The starting design is a 76-residue helical minibinder that lays its first two helices against a deazaflavin-dependent oxidoreductase of the nitroreductase family, from Actinomycetes.

Target: MQPQDYSARTAYRPPKRLYARLNRLIGVPLARLGWTPSDVVSLEVRGRSSGRTRSTPVVLARYEGATYVVSLAGEAQWVRNVRADGGRAVLRRRKPVEVILEELPVAERAPILAAYLHQSARRGGDDAAAGQARNYFGLAGTATLEDFAAIADRYPVFRVRRLA

Starting binder: PSKKTVFEFILKTVYLVVREEQKKNGLSFKEFADLFRKAVKQQLDIVKQWTPITEEDMEFIEKLIEMGIEQARKEQ

Predicted starting complex, target first:
């Protein structure tokens, strides 16, 4: 059974990899054209190996007057690129905004993750909130702040500071 | 861009990505069609968070889906 088990594991293509590619090929252009809500923007960052600009759609979260970027995919390539370039990035919807992304310690992430979920759910109602909580965080739709804290180490969160 | 133009962009992009997946992994026509519909639905679930998708919009989208399925059928 080892070859079958190994083959099933190596041949398995999780749906989120396919959907992540679709989000990049659809979401980024739509965000750049401004056909998305203001909380969905294109993040541009220098690739740490290539030196070339890389773009990905990201969700802005607002909490207590500050703006944050949440990595729904966890330790994604853009997160590693941001870290490697001192937090430098461009947030683009219609116009570019140069920023420094300052990473939050794990202990500070939970309120921002919760704010992101509530912000995402406002137009979709309770069913959309439950789906988003389950699909991205593995949490119930009525998740508490303690539930977010328990999974906060999986989701990098950056505070946005504008340069100009 | 117009709503219709955005839907056409979405459907075309999903079609191309899922056809590539089909070719790389040897998916049957039925598996392609199921994945294509599922992927379109997932993208529409995202879009409807910021714009209403009316019954007329869904009729147009269903036509685009059927066109993509028929195109894949002809290319078998």
């Amino acid at each position: 059974m080892q070859p079958q088990d190994y083959s099933a594991r190596t041949a398995y293509r999780p749906p989120k990899r396919l959907y992540a590619r679709l989000n990049r090929l659809i979401g980024v252009p739509l965000a750049r054209l401004g056909w998305t809500p203001s909380d969905v923007v294109s993040l541009e960052v220098r690739g740490r190996s290539s030196g070339r600009t890389r773009s990905t759609p990201v969700v802005l979260a607002r909490y207590e007057g500050a703006t944050y970027v949440v990595s729904l995919a966890g330790e994604a390539q853009w997160v590693r690129n941001v870290r490697a370039d001192g937090g430098r990035a461009v947030l683009r919807r219609r116009k570019p905004v140069e920023v420094i992304l300052e990473e939050l310690p794990v202990a500070e992430r939970a309120p921002i993750l919760a704010a992101y979920l509530h912000q995402s759910a406002r137009r979709g109602g309770d069913d959309a909130a439950a789906g988003q909580a389950r699909n991205y965080f593995g949490l119930a739709g009525t998740a508490t702040l303690e539930d977010f804290a328990a999974i906060a180490d999986r989701y990098p969160v950056f505070r946005v500071r504008r340069l100009a | 861009p117009s709503k219709k133009t955005v839907f056409e962009f979405i459907l075309k992009t999903v079609y191309l990505v899922v056809r590539e997946e089909q070719k790389k992994n040897g998916l049957s026509f039925k598996e392609f069609a199921d994945l294509f519909r599922k992927a379109v639905k997932q993208q529409l679930d995202i879009v409807k968070q910021w714009t209403p998708i009316t019954e007329e919009d869904m009729e147009f989208i269903e036509k685009l889906i059927e066109m993509g399925i028929e195109q894949a059928r002809k290319e078998q």

Along helix 1, the binder's V6, F9, I10, T13 and V17 cover a hydrophobic helical stripe made of target L22, L25, I26 and L30, while binder E20 forms a salt bridge with target R21. From helix 2, L35 meets target L18, Q42 rests on target Y19, Q43 hydrogen-bonds to target N23, and W50 lies against target T36 and P37. All structures and outcomes here are computed, not measured. Each mutant is made from the baseline, the best design up to that point, and compared with it.

With L35->H introduced, the predicted affinity for the target rises. This helix 2 position gives up its contact with target L18 and only grazes target Y12, but the binder shifts and its P1 gains a backbone hydrogen bond to target W35. The benefit may come from that repositioning more than from the histidine's own contacts. H35 joins the baseline.

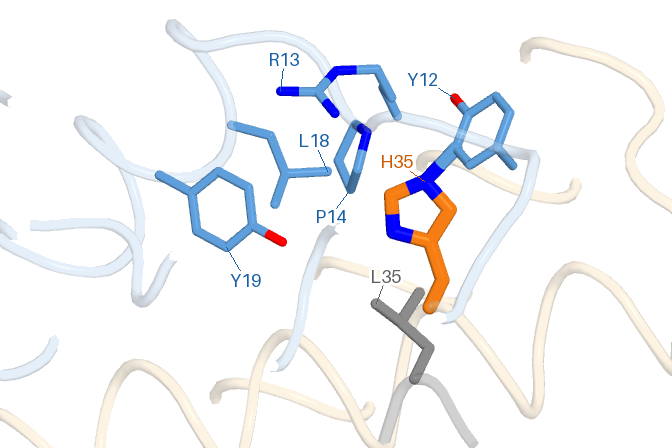
L35->H near target Y12, P14 and L18, with the old side chain in gray, the new one in orange and target residues in blue. Each close-up shows one of several predicted models, with close polar atoms joined by dashes; some don't hold up in repeat predictions, and the text doesn't count them.

With D45->Y, the modelled binder may well hold the target less avidly. D45, on helix 2, has no lasting target contact, yet the mutant cannot be placed reliably. The contacts do not explain this, and the aspartate stays.

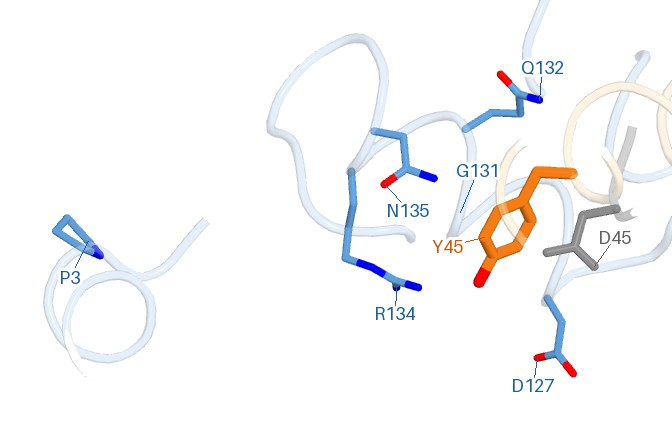
D45->Y, shown with target D127, Q132, R134 and N135.

E55->K seems not to matter for predicted binding. Neither side chain engages the target from this helix 3 position. Binder N25 picks up a contact with target Y12, but the baseline is left unchanged.

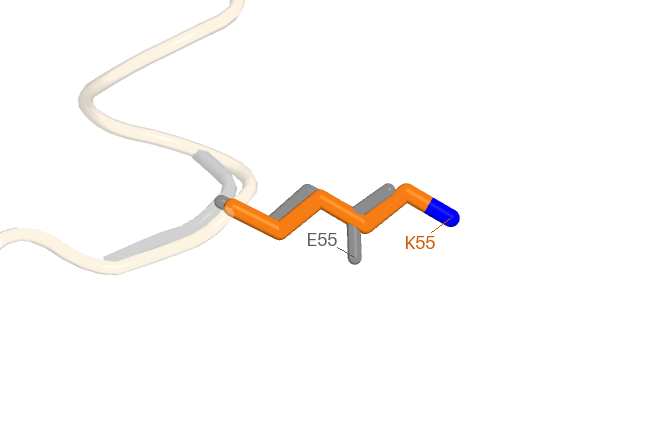
E55->K, with no target residue near enough to draw.

Applied to this binder, D34->P/I46->A is predicted to be detrimental. In helix 2, D34 has no steady partner and I46 only brushes target N23, but the double mutant has no well-defined binding mode. Proline may disrupt the helix, or alanine may remove supporting bulk. The two effects cannot be separated, and both edits are dropped.

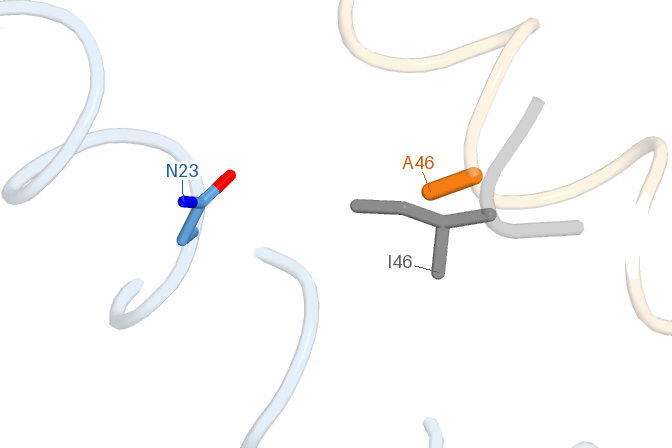
The I46->A edit beside target N23.

With K41->Y, computed binding comes out far weaker than for the baseline. K41 is another helix 2 residue without a persistent target contact, and with tyrosine the binder's placement becomes uncertain. No lost lysine contact accounts for so large a drop. K41 is retained.

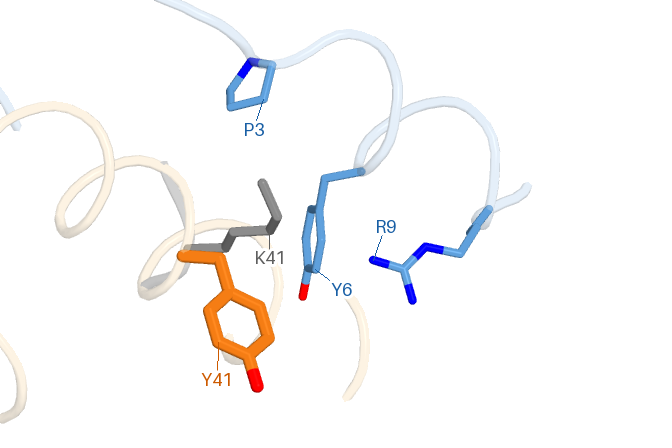
K41->Y near target P3, Y6 and R9, with the mutant laid onto the earlier design's pose.

The Q49->E mutant is expected to bind about as well as the baseline. Glutamine here on helix 2 skims target R123 and Q132, and glutamate skims target P37 and Q132, so the new charge finds no salt bridge. Binder P1 also loses its hydrogen bond to target W35, at no evident net cost. The edit is not kept.

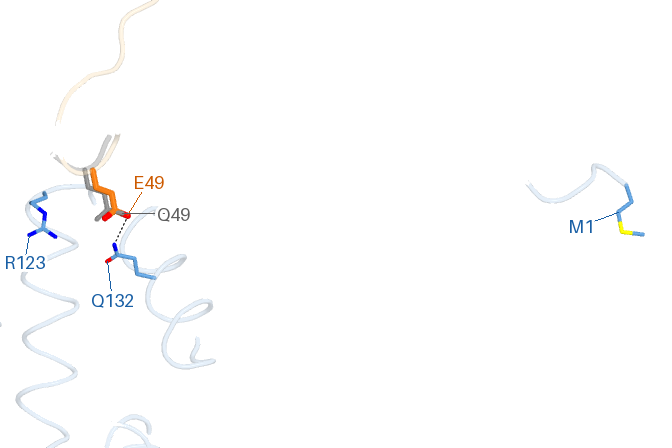
Q49->E, shown with target M1, R123 and Q132.

With A39->L/Q42->N introduced into helix 2, the modelled affinity rises. A39 hardly reaches target Y19 and L22, whereas leucine nestles among target P14, L18, Y19 and L22. N42 rests on target Y19 as the glutamine did. Filling that hydrophobic hollow is a plausible source of the gain, though neither edit is made alone here. Both enter the baseline.

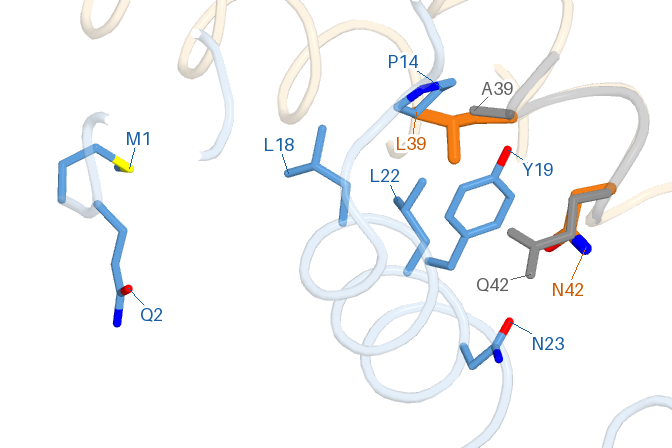
A39->L/Q42->N among target P14, L18, Y19, L22 and N23.

With W50->M, the binder is predicted to hold the target far less avidly. In the baseline, this tryptophan at the end of helix 2 spans target L30, W35, T36 and P37. Methionine keeps the loop contacts but loses target L30, and new contacts from binder V17 to target R21 and binder Q49 to target P37 do not compensate. A thin, flexible chain is probably a poor substitute for the broad indole. W50 stays.

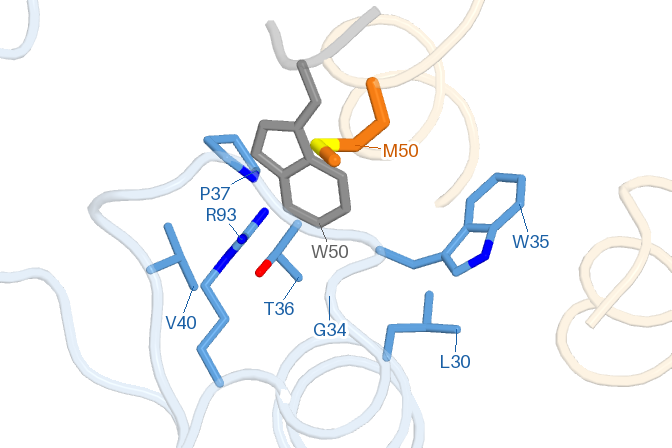
W50->M beside target L30, W35, T36 and P37.

W50->F seems to hurt computed binding. Phenylalanine keeps target T36 and P37 and reaches target V40 and R123, but lets go of target L30 and W35. Binder H35 also parts from target Y12. The penalty is milder than with methionine, suggesting that a smaller aromatic ring does part of the indole's job. The baseline keeps its tryptophan.

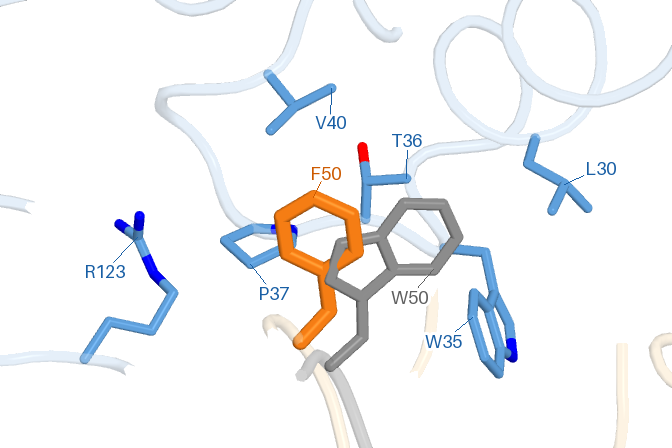
W50->F, shown with target L30, W35, P37, V40 and R123.

L39->R is predicted to be highly detrimental to binding. Leucine sits among target P14, L18, Y19 and L22, and with arginine no dependable complex emerges. A long, charged side chain is presumably hard to accommodate in this largely nonpolar hollow. The edit is discarded.

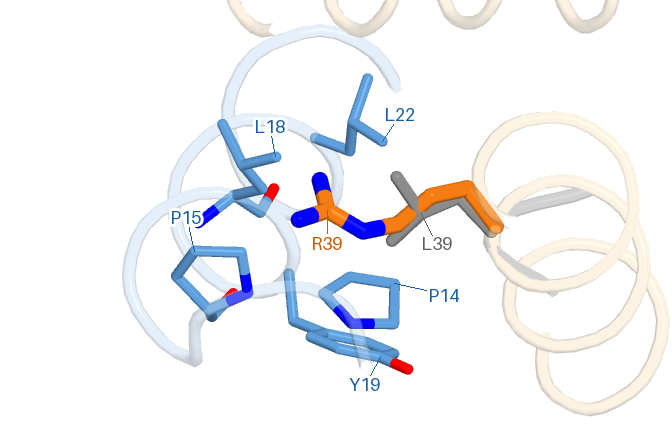
L39->R among target P14, L18, Y19 and L22, with the mutant laid onto the earlier design's pose.

With V6->L, modelled binding comes out far weaker than for the baseline. From helix 1, valine touches target L30 and W35, while leucine touches only the former. Binder V47 and W50 lose target W35 too, although binder Q49 gains target Y136. The larger side chain appears to upset the whole cluster around the target's tryptophan, and V6 is retained.

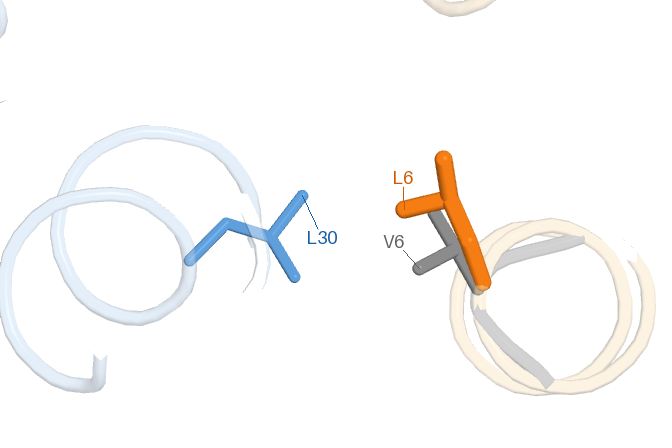
V6->L beside target L30, with the old binder laid onto the new pose.

The P1->Y mutant is expected to bind worse. The N-terminal proline lies against target L33 and W35 and makes a backbone hydrogen bond to the latter. Tyrosine keeps only target L33, while binder K38 gains a contact with target Y12. Losing target W35 is a likely cause, and P1 stays.

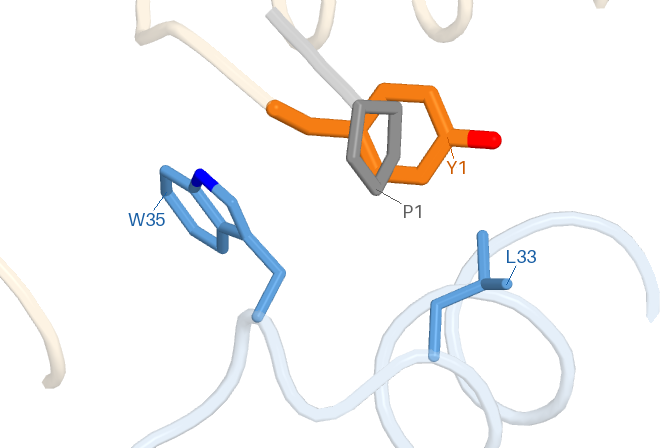
P1->Y beside target L33 and W35.

With F9->Y introduced, the predicted affinity falls sharply. F9, on helix 1, presses against target I26 and P29, and the mutant has no convincing docked position. Tyrosine adds only a hydroxyl, which may be costly to bury against this nonpolar surface. F9 remains.

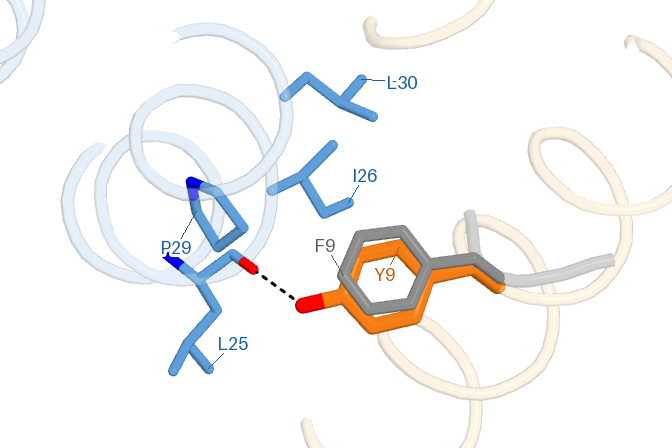
F9->Y, shown with target L25, I26, P29 and L30.

With L39->V, the modelled binder may well bind far less avidly. The fit against target P14, L18, Y19 and L22 gives way to an uncertain placement. Valine is hydrophobic, but shorter and less comfortable in a helix. Taken with the arginine result, this suggests that the site needs leucine's reach and shape as well as its nonpolar character. L39 is kept.

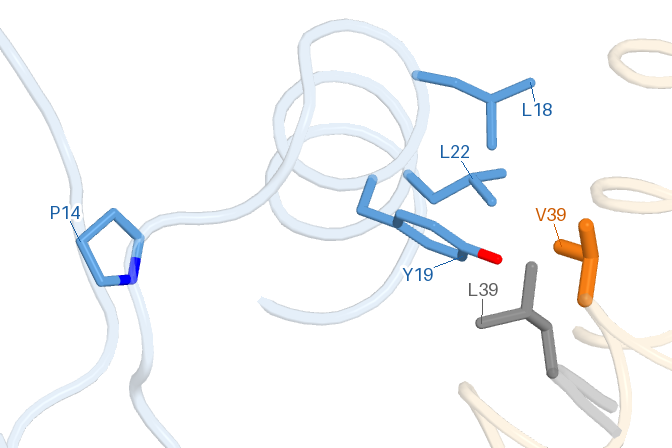
L39->V among target P14, L18, Y19 and L22.

E55->K, made on the present baseline, seems to help predicted binding greatly. Neither residue holds a target contact from helix 3, and binder H35 loses its contact with target Y12, so the contacts offer no explanation. The same edit was neutral before A39->L/Q42->N, so any effect of the charge reversal apparently depends on the background. K55 is carried forward.

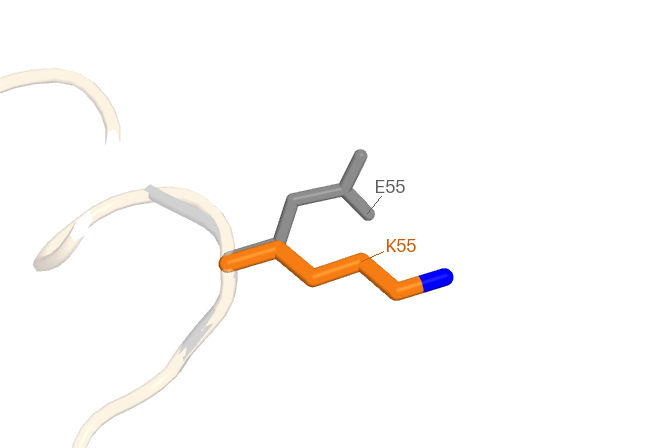
E55->K, with the old binder laid onto the new pose and no target residue near enough to draw.

Applied to this binder, K38->I/Q49->P is predicted to be strongly detrimental. K38 lies along target Y12 and P14 and hydrogen-bonds to the backbone of that tyrosine, whereas isoleucine keeps only target P14. Binder position 49 stays at the fringe of the interface, but the binder shifts, and its V47 and T51 leave target W35. The lost hydrogen bond, a proline in helix 2, or both could be responsible. Neither edit is kept.

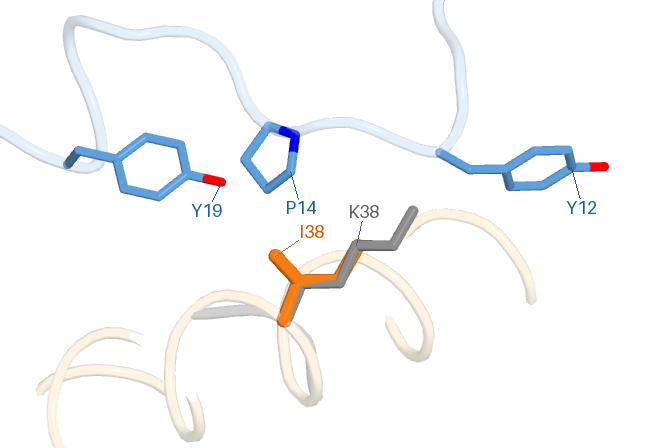
The K38->I edit near target Y12, P14 and Y19, with the old binder laid onto the new pose.

The best design overall carries L35->H/A39->L/Q42->N/E55->K. It is predicted to bind far better than the starting design, through a confidently modelled interface.

Final binder: PSKKTVFEFILKTVYLVVREEQKKNGLSFKEFADHFRKLVKNQLDIVKQWTPITKEDMEFIEKLIEMGIEQARKEQ

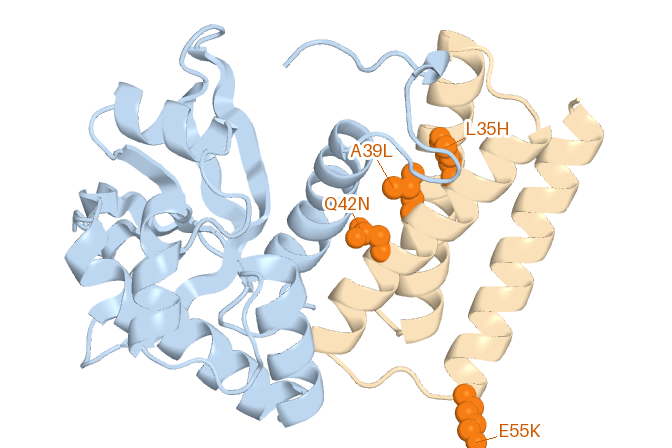
The final complex, with the target in pale blue, the binder in pale orange and the side chains that differ from the start as orange spheres.

Against this target, the predictions favor closely fitted nonpolar side chains along the stripe from target L18 to L30. Binder helix 1 supplies V6, F9, I10, T13, V14 and V17, with valine preferred to leucine at 6 and phenylalanine to tyrosine at 9. Helix 2 does best with leucine at 39, filling the hollow by target Y19, and tryptophan at 50, which joins binder P1, V6, V47 and T51 around target W35.

Polar contacts border this core: binder E20 and E21 pair with target R21 and R17 respectively, binder Q43 with target N23, and binder K38 with the backbone of target Y12, though none of these is edited on its own. The predictions also favor binder H35 and, alongside L39 and N42, K55. They argue against charge or a shorter side chain at binder position 39, tyrosine at 41 or 45, edits that loosen the cluster around target W35 and, more tentatively, prolines in helix 2.